Biochemist: What surface does the binder cover on our target, the DUF2849 domain-containing protein from Nisaea?

Structural biologist: Mostly loops, along with a little strand and an arginine-bearing helix. All structures and binding outcomes here are computed rather than measured.

Biochemist: The target sequence is: MKEKNQVMTANRLGDGAVVYLAEDDDWVLSLDAAEIAESEEEAIRLEERAGLAMKQQKVVGPYLFAVSVTGEYVAPISQREIIRAAGPTVGTDLPETTPLR

The starting minibinder, 87 residues long, is: ESIEERIRRIYYILERYAKRVKKGALRRYHLEDILMLLSAYEKQLNELVPDGEEDEEEYSESVLYYVRKVRNVIRKLRREIRAALAQ

The two are predicted to dock like this:
């Protein structure tokens, strides 16, 4: 059965960075370290974990987006998400930014 | 971390976003991301010090000072970003 490949993205509240949900509820800066949901069931689990992260005020605006996986490469299908993944993001390119703990 | 420290930290983050917006080199999706972040920070602030319930007996003068500064920055930033997105 053909399943859509999806990744969960959000903005990290501490610095506004674009982040991706990875294993162990970690939020990573690189799409190639992100957990990929390969089924609707896995996508639902990403949504549940992201919802908890939002309630814990770790991230804002979590949503799933589609990726294509070709060998080792993971790329967003949409142009908006390609640009977001490449940067710059609000928090990572601000001069004199002091990260929150 | 004290309530005052958390609110001051929010203020410093918002001031950094304000500097970025003033430079005017942000793409549309950056501005949209900032709007979303502003709403999240306002929610955090309101959970710490509810809007309209700024009781001087419950909160120190410095806490209330920074609450007002944060709310003012958010209001100004929303106005500026919405104007930029409308262009």
């Amino acid at each position: 059965m053909k399943e859509k490949n999806q990744v969960m993205t959000a903005n990290r509240l501490g610095d506004g960075a674009v982040v991706y949900l990875a294993e162990d509820d970690d939020w990573v800066l690189s799409l190639d370290a992100a957990e990929i949901a390969e089924s609707e069931e896995e996508a639902i689990r990403l949504e549940e974990r992201a919802g908890l992260a939002m309630k814990q005020q770790k991230v804002v605006g979590p949503y799933l987006f589609a990726v294509s996986v070709t060998g080792e490469y993971v790329a967003p299908i949409s142009q908006r998400e390609i640009i977001r993944a490449a940067g710059p993001t609000v928090g990572t390119d601000l001069p004199e930014t002091t990260p929150l703990r | 971390e004290s309530i005052e420290e958390r609110i001051r930290r929010i203020y410093y983050i918002l001031e950094r976003y304000a500097k970025r917006v003033k430079k005017g080199a942000l793409r549309r999706y950056h501005l949209e991301d900032i709007l979303m972040l502003l709403s999240a920070y306002e929610k955090q602030l309101n959970e710490l010090v509810p809007d309209g319930e700024e009781d001087e007996e419950e909160y120190s003068e410095s806490v209330l000072y920074y609450v007002r500064k944060v709310r003012n920055v958010i209001r100004k930033l929303r106005r500026e970003i919405r104007a930029a997105l409308a262009q």

The first candidate is Y41->F. Binder Y41, in helix 2, rests on target L13 and hydrogen-bonds to its backbone. Give me a call: keep, cut, or indifferent?

Structural biologist: Cut; predicted binding worsens. No reliable bound arrangement emerges. Phenylalanine retains the ring but lacks the hydroxyl, so that hydrogen bond probably matters.

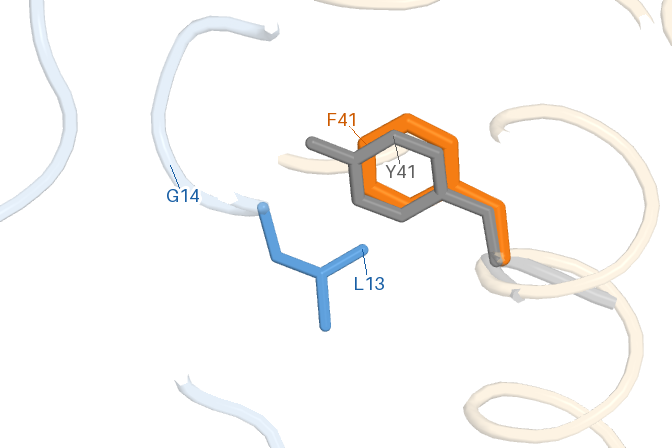
Y41->F beside target L13 and G14, with the old side chain gray, the new one orange and target residues blue. In every panel, a dashed line is a polar contact in that particular model; the text counts only contacts that most of the models share.

Biochemist: Binder R9, in helix 1, has no steady partner, while L37, in helix 2, lies against target G16 and V60. Say we engineer in R9->L/L37->H. Gain, loss, or no real change?

Structural biologist: A predicted loss, with the binder's placement uncertain. Polar histidine may suit leucine's snug site poorly, though either substitution could be responsible.

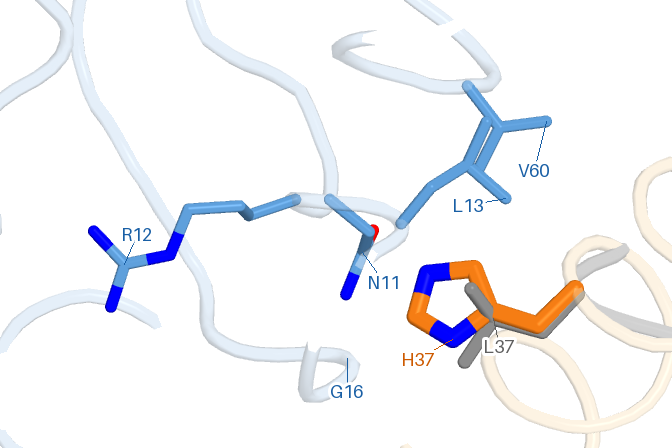
L37->H near target N11, G16 and V60.

Biochemist: Binder I13, in helix 1, grazes target G14, and D33, in helix 2, forms salt bridges with target R80 and R84. Is I13->R/D33->E predicted to be the better binder?

Structural biologist: No, predicted worse, and the new contacts are unclear. Glutamate keeps the charge but may overreach, or the added arginine may be unwelcome.

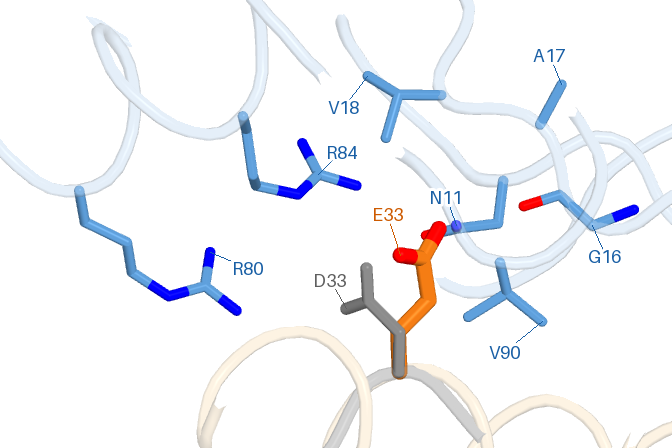
D33->E with target N11, R80 and R84.

Biochemist: Binder A40, in helix 2, sits against target V60. If A40->L goes in, is the complex more or less stable?

Structural biologist: Less stable, by prediction, with no convincing fit. There is probably too little room for leucine.

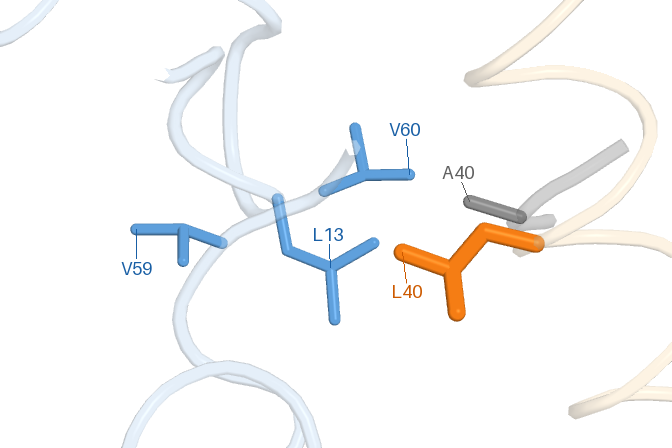
A40->L with target L13, V59 and V60.

Biochemist: Explain what I13->Y/Y29->G does to binding. Besides I13's brush with target G14, it involves binder Y29, in helix 2, which leans on target I83.

Structural biologist: It impairs predicted binding and leaves the docking uncertain. Glycine removes a packing side chain and may loosen the helix, but the bulkier residue at 13 could also contribute.

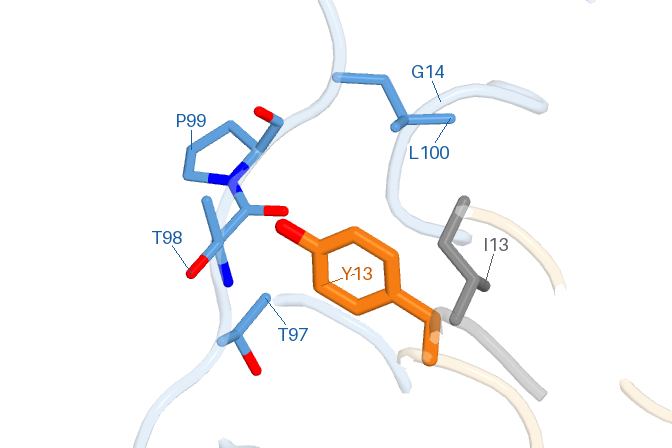
I13->Y near target G14, T98 and L100.

Biochemist: Binder I34, in helix 2, touches target V90. Would one anticipate I34->V binding less well than the incumbent, our best design so far?

Structural biologist: No, comparable binding is predicted, so it isn't adopted. The shorter valine loses steady contact, while binder D33 gains packing against target N11 and R84, perhaps compensating.

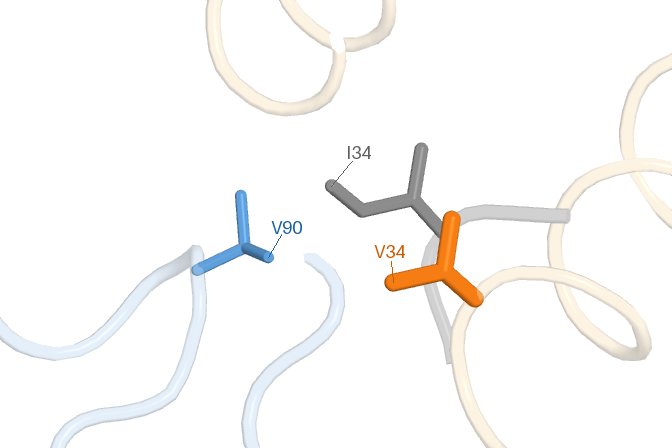
I34->V beside target V90.

Biochemist: Binder K23, in helix 1, makes no lasting target contact. Your call on K23->R: keep, cut, or indifferent?

Structural biologist: Indifferent; predicted binding is flat, and lysine stays. Arginine finds no steady partner either, which probably explains why exchanging these positive side chains matters little.

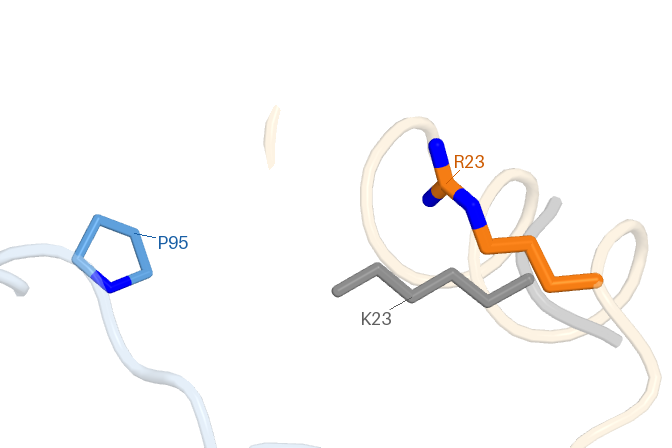
K23->R with target P95.

Biochemist: Back to binder L37, which covers target G16 and V60. Say we introduce L37->P. Gain, loss, or no real change?

Structural biologist: A predicted loss, without a dependable pose. Proline lacks both leucine's reach and a backbone amide hydrogen, so it probably sacrifices packing and distorts helix 2.

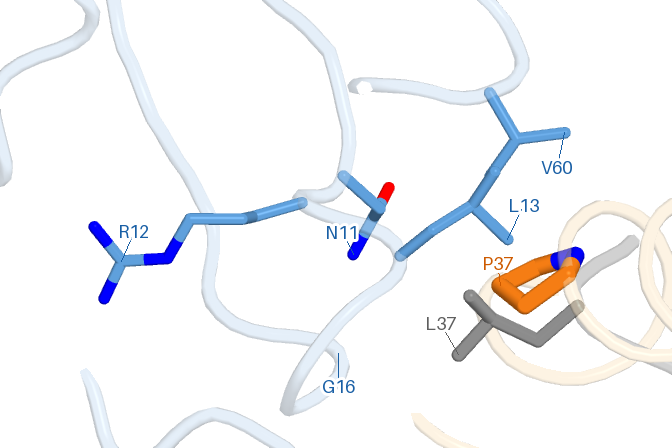
L37->P with target N11, G16 and V60.

Biochemist: R9->K replaces a binder arginine that has no regular partner. Is this candidate predicted to bind better?

Structural biologist: No, predicted comparable, so the incumbent stands. Lysine reaches target L100, and binder R16 and R27 settle against target L94 and I83, respectively. These extra contacts bring no evident benefit.

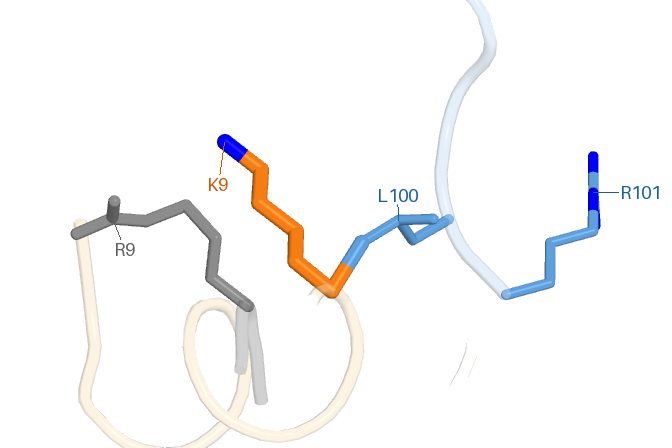
R9->K near target L100 and R101.

Biochemist: L37->V/E47->I changes the binder leucine against target G16 and V60 and, further along helix 2, a glutamate that hydrogen-bonds to target Q57. Is the complex more or less stable?

Structural biologist: Less stable in the prediction, with no trustworthy contacts to inspect. Valine may be too short, and isoleucine cannot make that hydrogen bond. Every candidate replacing L37 has fared worse, suggesting leucine fits particularly well, although only proline is tested alone.

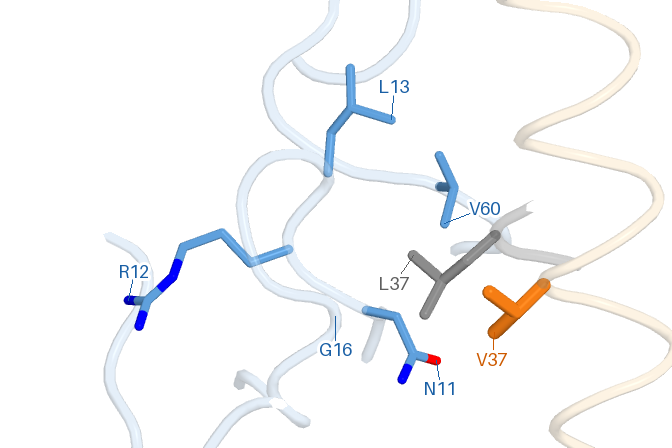
L37->V near target L13, G16 and V60.

Biochemist: In binder helix 2, M36 nestles against target N11, V60 and G61, and Q44 hydrogen-bonds to target Q57. What does M36->Y/Q44->T do to binding?

Structural biologist: It impairs modelled binding, and no clear arrangement emerges. A rigid ring may not fit where methionine bends, while threonine may fall short of target Q57.

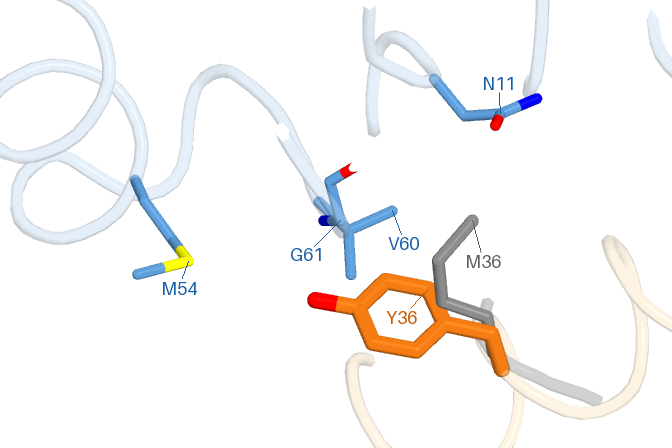
M36->Y with target N11, M54, V60 and G61.

Biochemist: Binder R16, in helix 1, skims target L94 and P95, while Y41 packs and hydrogen-bonds at target L13. Is R16->Y/Y41->I expected to bind less well than the incumbent?

Structural biologist: Yes, weaker binding is predicted, and the geometry is unresolved. Like phenylalanine, isoleucine at 41 cannot supply the hydrogen bond, a plausible cause, though position 16 may share the blame.

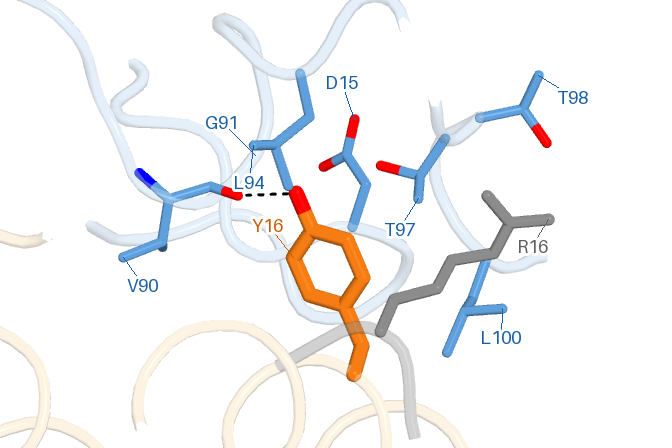
R16->Y near target D15, V90 and L94.

Biochemist: Now M36->Y alone, replacing the methionine against target N11, V60 and G61. Keep, cut, or indifferent?

Structural biologist: Cut; computed binding worsens, again without a reliable placement. This substitution is harmful even with binder Q44 intact, probably because the ring crowds the target surface.

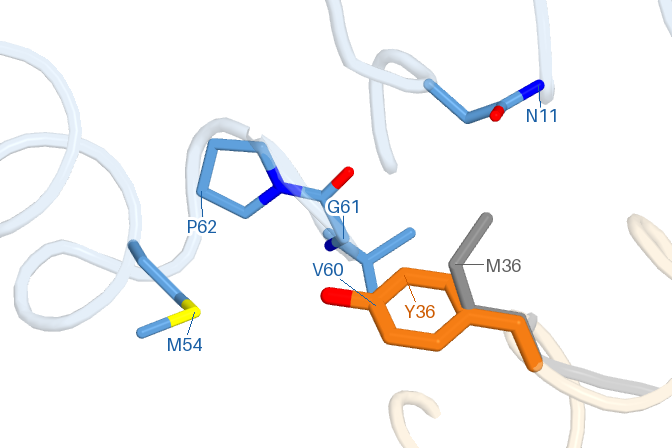
M36->Y beside target N11, V60, G61 and P62.

Biochemist: Say we make R16->D/Y29->G, altering the light touch on target L94 and P95 and the ring against target I83. Gain, loss, or no real change?

Structural biologist: A predicted loss, with the interface undetermined. Both candidates containing Y29->G suffer, which casts suspicion on glycine without isolating it. The starting design remains the incumbent.

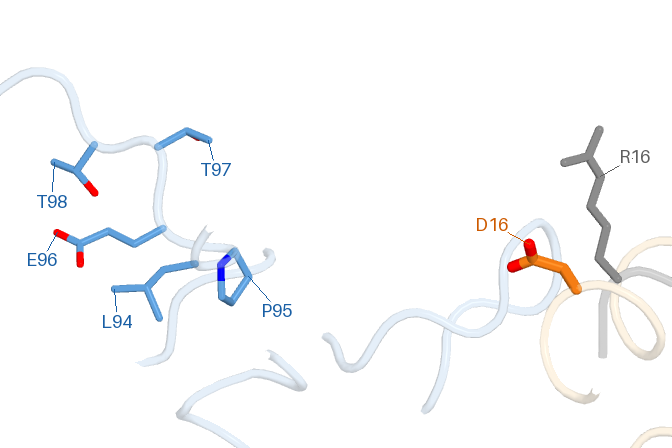
R16->D near target L94, P95 and E96.

Biochemist: Take R16->M, at that same glancing contact with target L94 and P95. Is it predicted to be the better binder?

Structural biologist: Yes, predicted better, and it becomes the incumbent. Methionine only brushes target D15, D93 and P95, while binder D33 gains packing against target N11. These modest changes don't clearly explain the improvement.

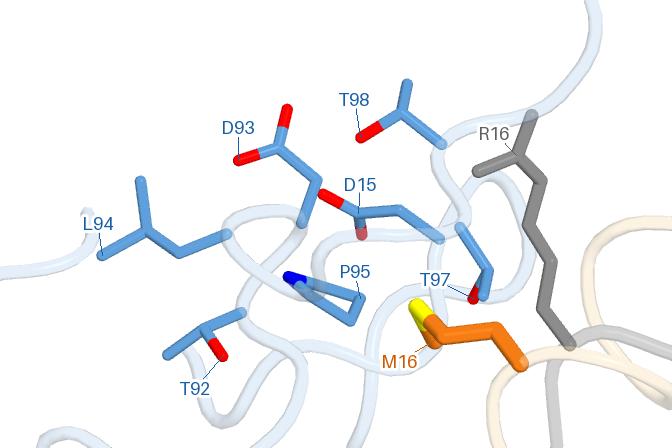
R16->M with target D15, D93, L94 and P95.

Biochemist: In this incumbent, binder Y29 lies against target R80 and I83. If Y29->E goes in, is the complex more or less stable?

Structural biologist: Far more stable, by prediction, so it is carried forward with M16. Glutamate packs against the same two residues. Its negative charge plausibly suits the region around target R80 and R84, although no salt bridge from it is seen. Unlike glycine, it also retains a side chain for packing and favors a helix.

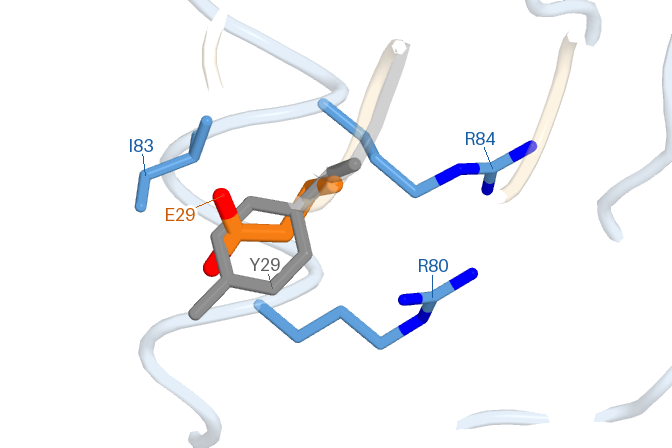
Y29->E beside target R80, I83 and R84.

Biochemist: Binder M16 now rests on target L94 and P95. Its helix 1 neighbor Y17 touches target V90 and hydrogen-bonds to the backbone of target D15. Would one anticipate M16->R/Y17->F binding less well than the incumbent?

Structural biologist: No; better binding is predicted, and both are kept. The restored arginine grazes target D15 and L94, while phenylalanine gives up the hydrogen bond and lies against target G16 and V90. The ring may seat better without its hydroxyl, but neither substitution is tested alone in this background.

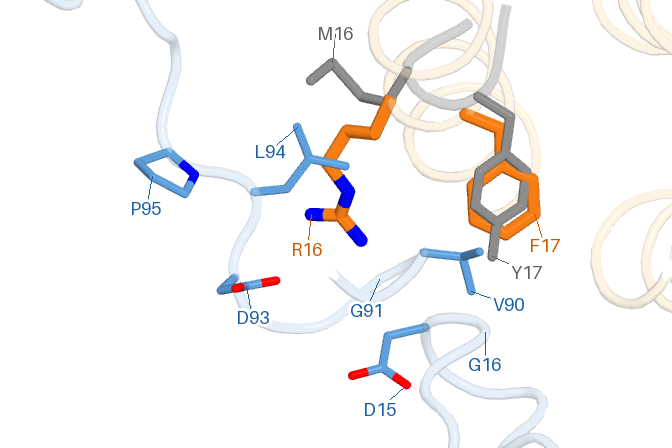
M16->R/Y17->F with target D15, G16, V90 and L94.

Biochemist: Which design comes out best overall?

Structural biologist: That last candidate, which has a confidently modelled interface and is predicted to bind far better than the start. With position 16 back to arginine, its net changes are Y17->F/Y29->E.

Its sequence is: ESIEERIRRIYYILERFAKRVKKGALRREHLEDILMLLSAYEKQLNELVPDGEEDEEEYSESVLYYVRKVRNVIRKLRREIRAALAQ

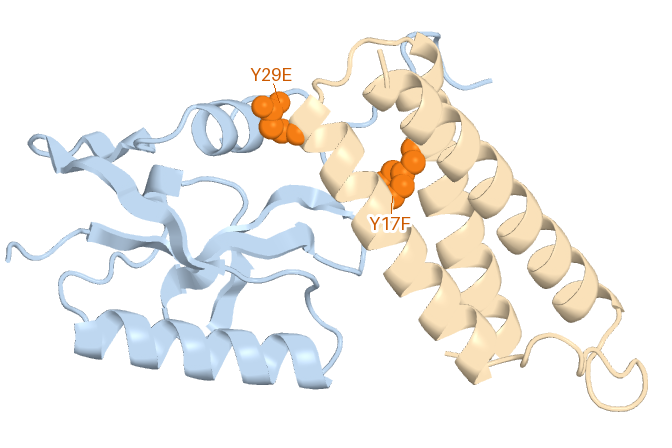
The final complex, with the target pale blue, the binder pale orange and the side chains from Y17->F/Y29->E as orange spheres.

Biochemist: So what does this target want from a binder?

Structural biologist: The predictions favor an acidic patch early in helix 2. Binder E29 lies against target R80 and I83, E32 forms a salt bridge with target R80, and D33 pairs with target R80 and R84 while hydrogen-bonding to target N11.

Further along, they favor closely fitted nonpolar side chains around target V60: flexible methionine at binder position 36, leucine at 37 and small alanine at 40. Tyrosine at 41 adds a hydrogen bond to the backbone of target L13. From helix 1, binder F17 joins I34 against target V90, while binder K19 and R20 form salt bridges with target E96 and D93, respectively, though those pairs go untested.

Conservative substitutions at binder positions 9, 23 and 34 look neutral. The predictions argue against tyrosine at 36, proline at 37, extra bulk at 40 and losing the hydroxyl at 41. More tentatively, since the evidence comes from paired substitutions, they disfavor glycine at 29, larger residues at 13, a longer acid at 33, and histidine or valine at 37.